# Side-chain replacements in a nanobody against ExbD/TolR

The target is the biopolymer transport protein ExbD/TolR from Oxalobacteraceae.

Target sequence: MVNIDIDFDGTILWDGNVIPDHASLEEHMRAVAAIPDQPEMHLRPNKLVAYKTVASVMAAAQRLGVTKIGMVGNEQFVD

Starting nanobody, numbered sequentially along the chain: QVQLQESGGGLVQAGGSLRLSCAASRSISDADAMNWYRQPPGMQRELVATIFRLGIIYYADSVKGRFTISRDRARNTVYLQMNSLKPEDTGVYYCNAEYYDSSSDDLDDYWGQGTQVTVSS

Predicted structure:
């Protein structure tokens, strides 16, 4: 299982480790997508983070071939 | 370029139901997300529901359990089934489609013109 946290300021953490930029996020997602039996990926956005940030992370996962992703702890997006 | 056309809005009594439709001119199978927003009178537009390409669905707390987002890929149409409607659901409902654009490395947003929903007490 992989946990992706998105903090209120848009900082992305991959299993607790800061992902410094979009290219690094994509590298991590490509590595997951290459696994034949992919682990579950749990996207855990902070309740104050903008929807656009959450959507961008989800869109990257979808585009890069992640097939087992869910959203956790999300009650409201900040516009 | 994507054209979105909402329909199905109208006047309904509290407790009633409406189904909104959003017809798209581009394949919704390629969209990263399809969204419904609403703008209540005198307020800012707010996200109501999302369906992502992989089928992950999100609802705002205010509509959870009453509204259902769905899609028909063959007809390029997204639906919002609205049950147990309340006066506070009154507003203009907008369809929104998001497609990844590799040239900008970002999501491009496309909006419909909106359909009015009015719920009377």
């Amino acid at each position: 299982m992989v946990n992706i946290d998105i903090d209120f300021d848009g900082t992305i953490l991959w299993d607790g480790n800061v992902i410094p930029d979009h290219a690094s996020l994509e590298e991590h997602m490509r590595a997951v997508a290459a696994i034949p039996d992919q682990p579950e990926m749990h996207l855990r956005p902070n309740k104050l983070v903008a929807y656009k940030t959450v959507a961008s992370v989800m869109a990257a996962a979808q585009r890069l071939g992640v097939t087992k992703i869910g959203m956790v702890g999300n009650e409201q997006f900040v516009d | 370029q994507v054209q979105l056309q909402e329909s199905g809005g109208g006047l309904v009594q509290a407790g009633g139901s409406l189904r909104l439709s959003c017809a798209a001119s581009r394949s919704i199978s390629d969209a990263d997300a399809m969204n419904w927003y609403r703008q209540p009178p005198g307020m800012q537009r707010e996200l109501v529901a999302t369906i992502f390409r992989l089928g992950i669905i999100y609802y705002a707390d205010s509509v959870k359990g009453r509204f259902t987002i769905s899609r028909d890929r063959a007809r390029n149409t997204v639906y919002l089934q609205m049950n147990s409607l309340k006066p506070e659901d009154t507003g203009v409902y907008y369809c929104n489609a998001e497609y990844y654009d590799s040239s900008s490395d970002d999501l491009d947003d496309y909006w419909g013109q909106g359909t009015q929903v009015t719920v009377s007490s």

All structures and binding outcomes here are computational predictions, and none has been measured.

## Arg53 to Lys

The binder's Arg53, in CDR2, packs against target Gln62 and hydrogen-bonds with it through both backbones. With Lys here, computed binding is essentially unchanged. Lys keeps the packing and the bond from its own backbone but loses the bond to Gln62's backbone, which therefore seems dispensable. The parent sequence keeps Arg.

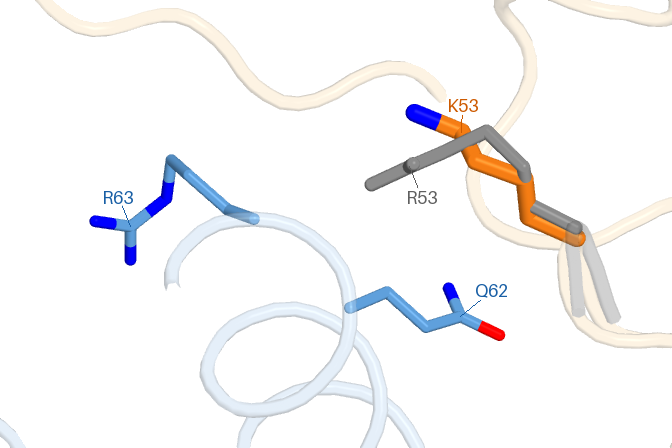
Arg53 to Lys beside Gln62 and Arg63, with the old side chain gray, the new one orange and target residues blue. Each close-up shows one of several predicted models, with close polar atoms joined by dashes; the discussion ignores those that don't recur across predictions.

## Asp32 to Tyr, Phe52 to Leu, Glu98 to Gln, Tyr100 to Lys

These replacements span all three CDRs. Asp32 touches target Ala59 and Gln62, Phe52 covers Ala55, Met58 and Met71, Glu98 hydrogen-bonds to Tyr51, and Tyr100 rests on Arg63. The mutant comes out far behind in the prediction, with no reliable pose. Lost aromatic packing could contribute, but the four effects cannot be separated.

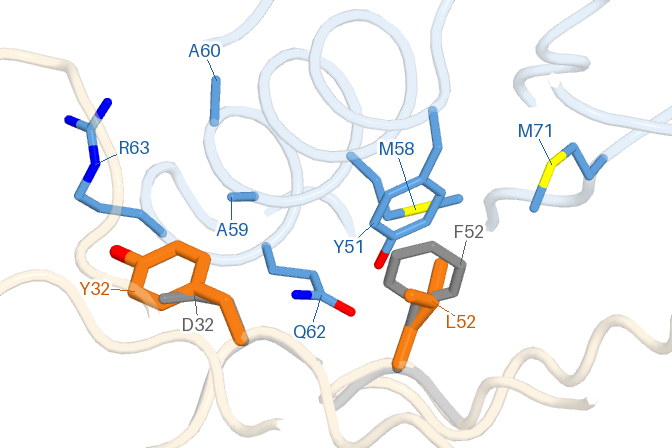
Phe52 to Leu and Asp32 to Tyr, laid onto the parent's pose near target Met58, Ala59 and Gln62.

## Leu54 to His

Leu54, in CDR2, lies against target Gln62 and bonds to it through its backbone. Computed binding goes down sharply with His. Both contacts survive, so they do not explain the drop. Elsewhere some contacts form, while binder Arg53 and Tyr58 lose hydrogen bonds to the target backbone; perhaps the polar ring shifts the loop.

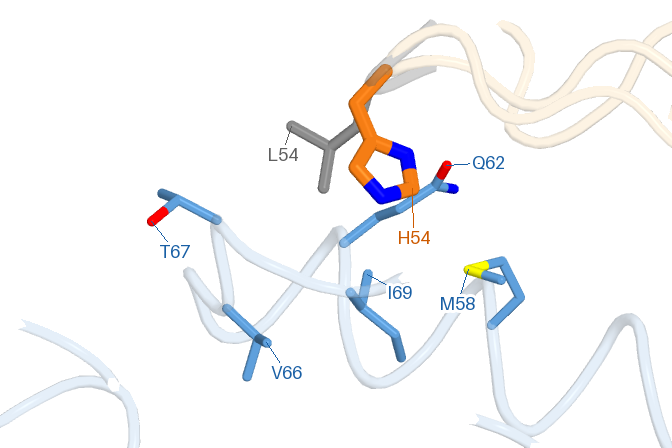
Leu54 to His near target Gln62, Val66 and Thr67.

## Asn35 to Leu, Phe52 to Leu, Glu98 to Val, Leu107 to Trp

The binder's Asn35 and Glu98 both hydrogen-bond to target Tyr51, while Phe52 and Leu107 flank target Ala55. This mutant falls far behind in the prediction and has no dependable pose. Removing both polar partners of Tyr51 may hurt, as may the bulk of Trp, though neither is tested alone.

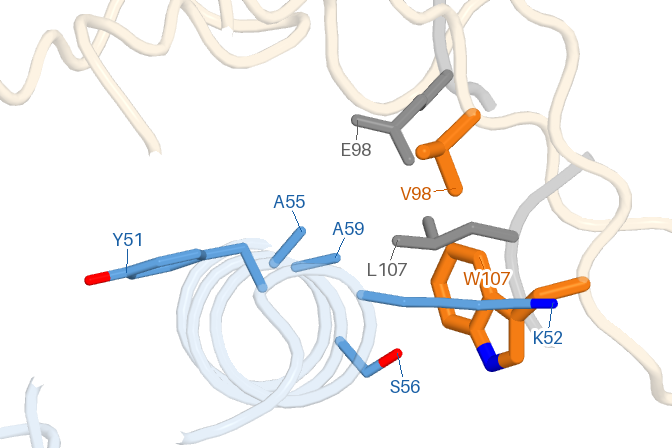
Leu107 to Trp and Glu98 to Val near target Tyr51, Lys52 and Ala55.

## Phe52 to Ser

Here the only replacement is the CDR2 ring covering target Ala55, Met58 and Met71. Computed binding goes down steeply, and the model cannot place the nanobody with confidence. Ser is probably too small and polar to cover this hydrophobic patch.

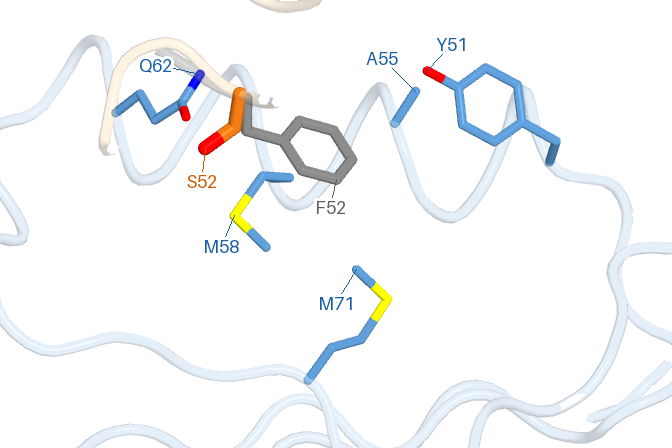
Phe52 to Ser, laid onto the parent's pose near target Ala55, Met58 and Met71.

## Ile56 to Thr, Tyr58 to Lys, Asp101 to Asn, Ser104 to Arg

In CDR2, Ile56 packs on target Met58 and Ile69, while Tyr58 lies along Asn74 to Phe77 and bonds to the Glu75 backbone. Asp101 and Ser104, in CDR3, have no lasting target contact. The mutant comes out behind in the prediction.

Thr56 touches target Met58 and Met71 and bonds to the Ile69 backbone, Lys58 touches Met71, and the CDR3 pair still makes no steady contact. Polar groups may suit this greasy surface poorly, but no single replacement can be blamed.

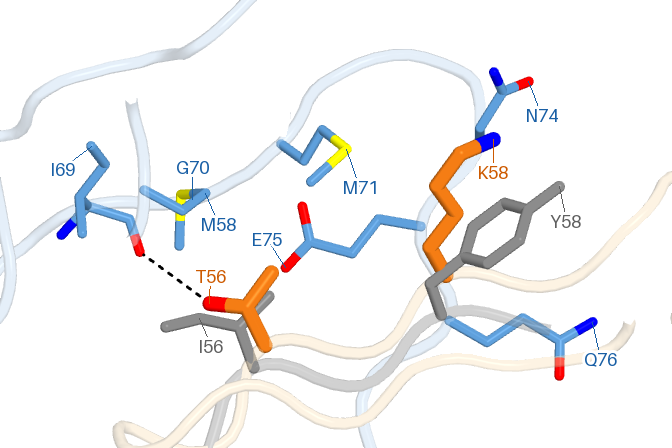
Tyr58 to Lys and Ile56 to Thr near target Met58, Ile69 and Met71.

## Tyr58 to Arg

The binder's Tyr58, which lines target Asn74 to Phe77, now changes alone. Computed binding holds about level, and the parent sequence stays. Arg packs on target Met71 instead, and binder Glu98 gains a salt bridge to target Lys52. The tyrosine's contacts look replaceable, extensive as they are.

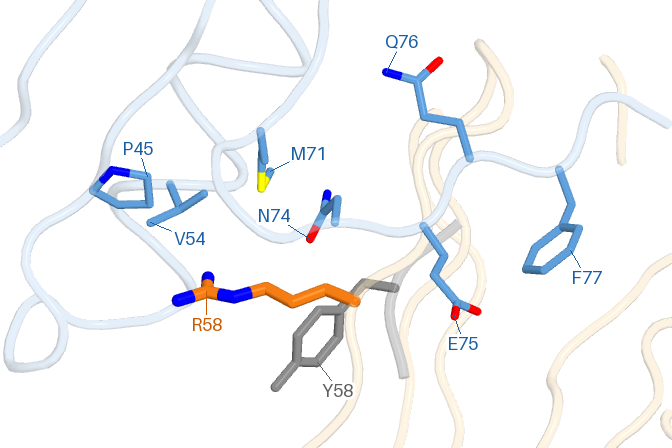
Tyr58 to Arg near target Met71 and Asn74 to Phe77.

## Thr50 to Glu, Arg53 to Ile, Tyr58 to Ser, Glu98 to Ile

The binder's Thr50 grazes target Tyr51 and Glu98 bonds to it, while Arg53 holds Gln62 and Tyr58 follows Asn74 to Phe77. The prediction puts this mutant far behind, without a trustworthy pose. A larger, charged residue crowded against Tyr51 is one possible cause among several.

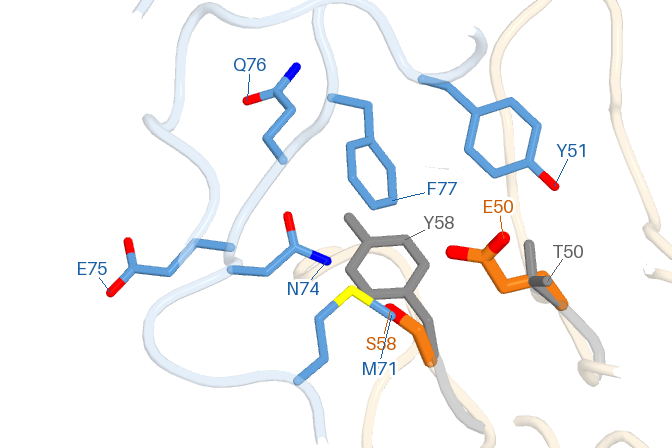
Tyr58 to Ser and Thr50 to Glu, laid onto the parent's pose near target Tyr51, Met71 and Phe77.

## Ala33 to Ser, Leu54 to Gly, Ile56 to Arg, Tyr58 to Phe

Ala33, in CDR1, brushes target Tyr51. In CDR2, Leu54 meets Gln62, Ile56 meets Met58 and Ile69, and Tyr58 bonds to the Glu75 backbone. Computed binding goes down heavily, and the pose is uncertain. Gly may loosen the loop and Arg brings charge to a nonpolar patch, but their shares are unknown.

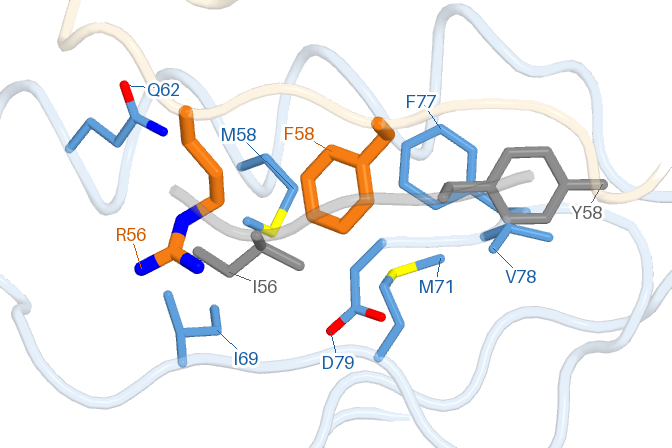
Tyr58 to Phe and Ile56 to Arg near target Met58, Ile69 and Phe77.

## Arg53 to Gly, Leu54 to Gly, Tyr58 to Phe, Asp106 to Ser

The binder's Arg53 and Leu54 both grip target Gln62, Tyr58 runs along Asn74 to Phe77, and Asp106 forms a salt bridge with Lys52. The mutant lands far behind in the prediction, with no settled pose. Adjacent glycines could free the backbone that holds Gln62, although the other replacements may also matter.

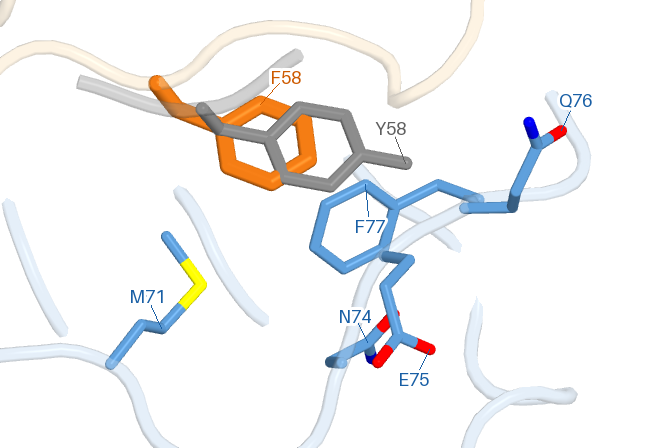
Tyr58 to Phe near target Met71, Glu75 and Phe77.

## Phe52 to Met, Tyr58 to Val, Asp106 to His, Leu107 to Gln

The binder's Phe52 and Leu107 cover the target helix around Ala55, Tyr58 contacts Asn74 to Phe77, and Asp106 pairs with Lys52. Computed binding goes down a long way, and no convincing pose emerges. Thinner hydrophobic cover and the loss of an acid are both plausible reasons.

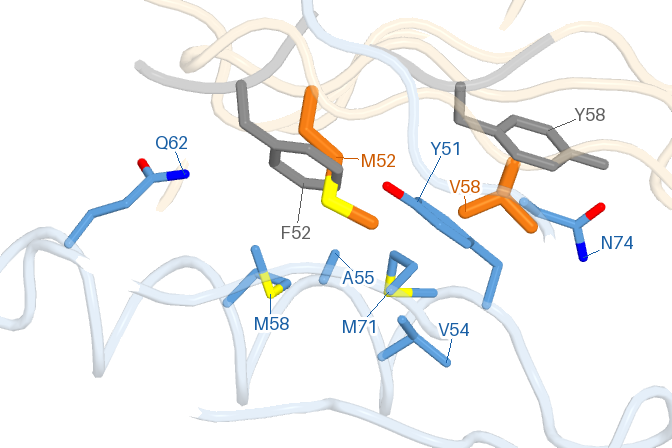
Tyr58 to Val and Phe52 to Met near target Ala55, Met58 and Met71.

## Tyr58 to Met

This replacement removes the binder's ring from target Asn74 to Phe77, along with its bond to Glu75. The mutant comes out ahead in the prediction and becomes the parent sequence.

The new Met packs on target Val54 and Met71. Binder Asp32 also gains a hydrogen bond to Gln62, and Thr50 settles against Tyr51. A flexible, uncharged chain probably suits this hydrophobic spot better than Arg, which reaches Met71 without a predicted gain.

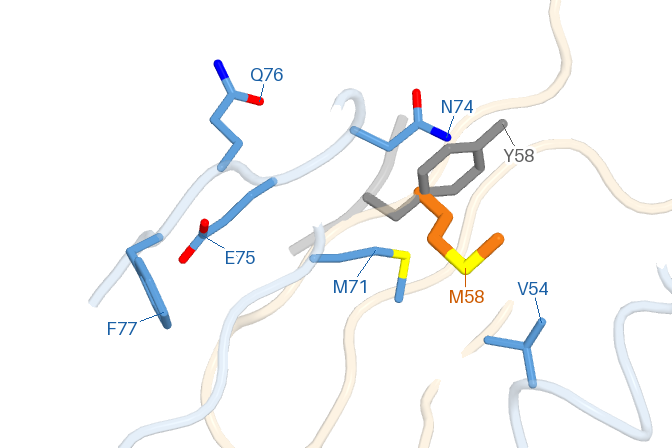
Tyr58 to Met near target Val54, Met71 and Phe77.

## Ile56 to Val

In the new parent sequence, Ile56 touches target Met58, Ile69, Met71 and Phe77. Computed binding goes up with Val, which is carried forward. Only the Phe77 contact disappears. The contacts alone do not explain the gain, though a shorter branched chain may seat more easily while staying nonpolar.

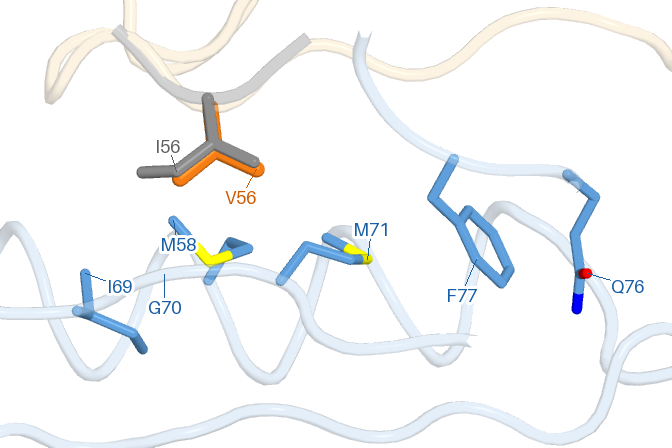
Ile56 to Val near target Met58, Ile69 and Met71.

## Asp32 to Ser

Asp32, in CDR1, packs on target Ala59 and bonds to Gln62 through backbone and side chain. The prediction shows no real difference with Ser, so Asp stays. Ser loses the packing but keeps both bonds, suggesting that the charge is unnecessary.

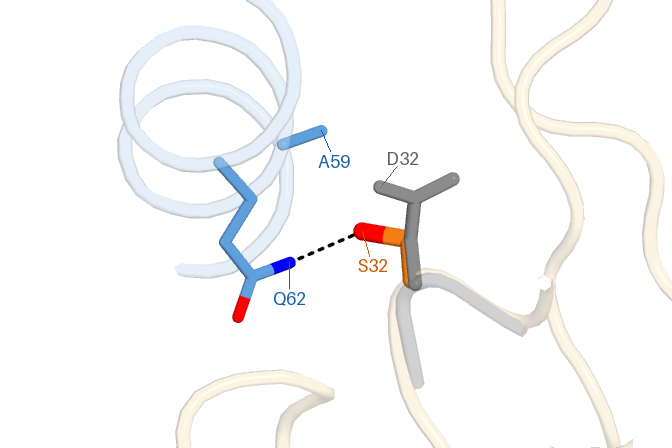
Asp32 to Ser beside target Ala59 and Gln62.

## Thr50 to Ser

The binder's Thr50 now packs against target Tyr51. With Ser, computed binding goes down. The new residue hardly reaches the ring, so losing the methyl group while keeping a hydroxyl probably leaves a poorer nonpolar contact.

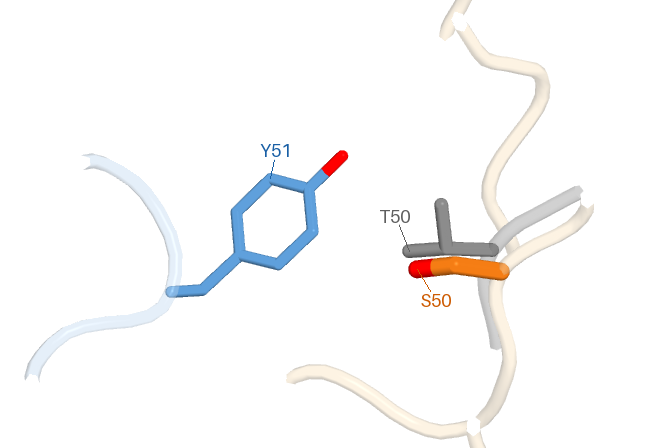
Thr50 to Ser beside target Tyr51.

## Asp32 to Glu, Phe52 to Glu, Arg53 to Ile, Leu107 to Lys

The binder's Asp32 and Arg53 hold target Gln62, while Phe52 and Leu107 cover Ala55, Met58 and Ala59 between them. The mutant comes out far behind in the prediction, its pose unresolved. Charges on that hydrophobic face are a likely cause, though they are not isolated here.

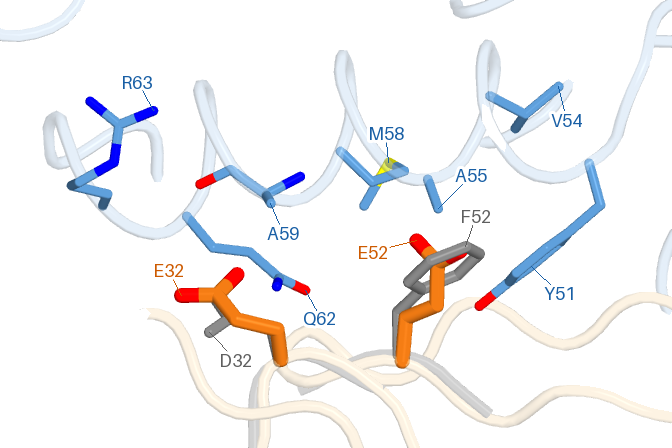
Phe52 to Glu and Asp32 to Glu, laid onto the parent's pose near target Ala55, Met58 and Gln62.

## Arg53 to Lys, with Val56 and Met58 in place

The binder's Arg53 still packs and hydrogen-bonds at target Gln62. Computed binding barely moves with Lys, and the parent sequence is retained. As before, only the bond to Gln62's backbone goes, so either long basic residue seems adequate.

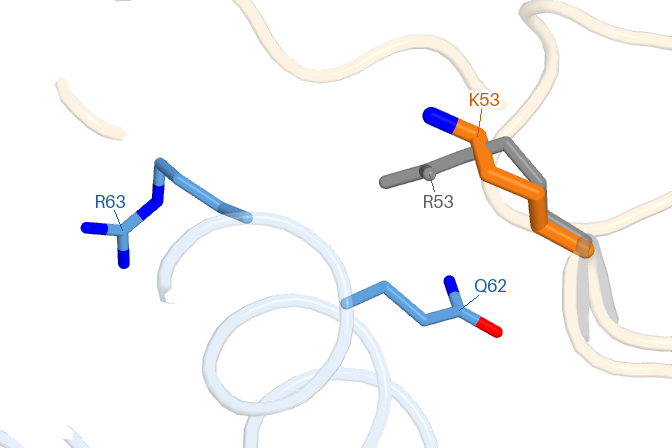
Arg53 to Lys beside target Gln62 and Arg63.

## Asp32 to Ser, Thr50 to Ala, Arg53 to Lys, Glu98 to Leu

The binder's Asp32 and Arg53 engage target Gln62, Thr50 packs on Tyr51, and Glu98 both packs on and bonds to Tyr51. Computed binding goes up, and all four replacements are kept.

Ser32 and Lys53 retain their backbone bonds to Gln62. Ala50 packs on Tyr51, binder Asn35 adds packing there, and Leu98 only skims target Tyr51, Lys52 and Ala55. Since Ser32 and Lys53 are each neutral alone, less polar surroundings for Tyr51 may explain the gain, but Ala50 and Leu98 are never tested singly.

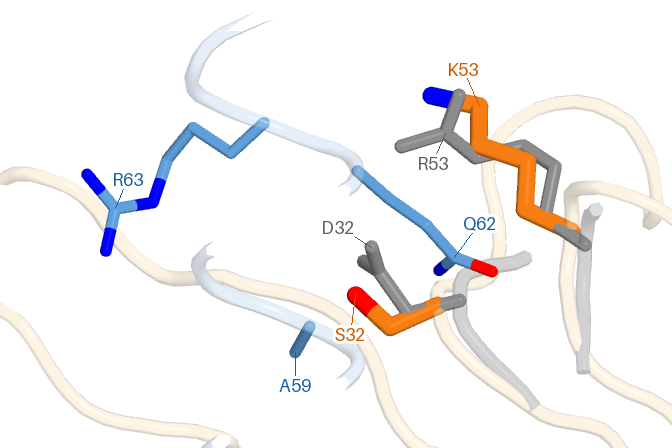
Asp32 to Ser and Arg53 to Lys near target Ala59, Gln62 and Arg63.

## What the target wants from a binder

That last mutant is the best overall, far ahead of the start in the prediction and with a confidently modelled interface. It carries Ser32, Ala50, Lys53, Val56, Met58 and Leu98.

Final sequence: QVQLQESGGGLVQAGGSLRLSCAASRSISDASAMNWYRQPPGMQRELVAAIFKLGVIMYADSVKGRFTISRDRARNTVYLQMNSLKPEDTGVYYCNALYYDSSSDDLDDYWGQGTQVTVSS

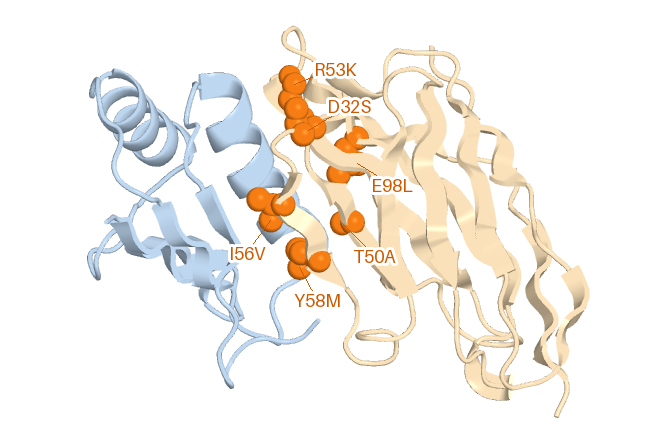
The final complex, with the target pale blue, the binder pale orange and side chains that differ from the start as orange spheres.

The predictions favor nonpolar cover for target Tyr51, Val54, Ala55, Met58 and Met71, supplied by the binder's aromatic Phe52, compact Val56 and flexible Met58. Target Tyr51 also takes a hydrogen bond from Asn35 and packing from Leu47 and Ala50, and it can do without Glu98.

Target Gln62 is held by the binder's backbone at 32, 53 and 54, where the predictions accept Asp or Ser at 32 and Arg or Lys at 53, and favor keeping Leu54. In CDR3, Leu107 covers target Ala59, Tyr100 rests on Arg63, and an acid, now Asp109, pairs with Lys52.

The predictions argue against Ser at binder position 50 or 52 and His at 54, each of which lowers computed binding alone. Every mutant that replaces Phe52 falls far behind. Glycines in CDR2 and charges at binder positions 50, 52, 56 or 107 also look unfavorable, though that evidence comes only from combined replacements.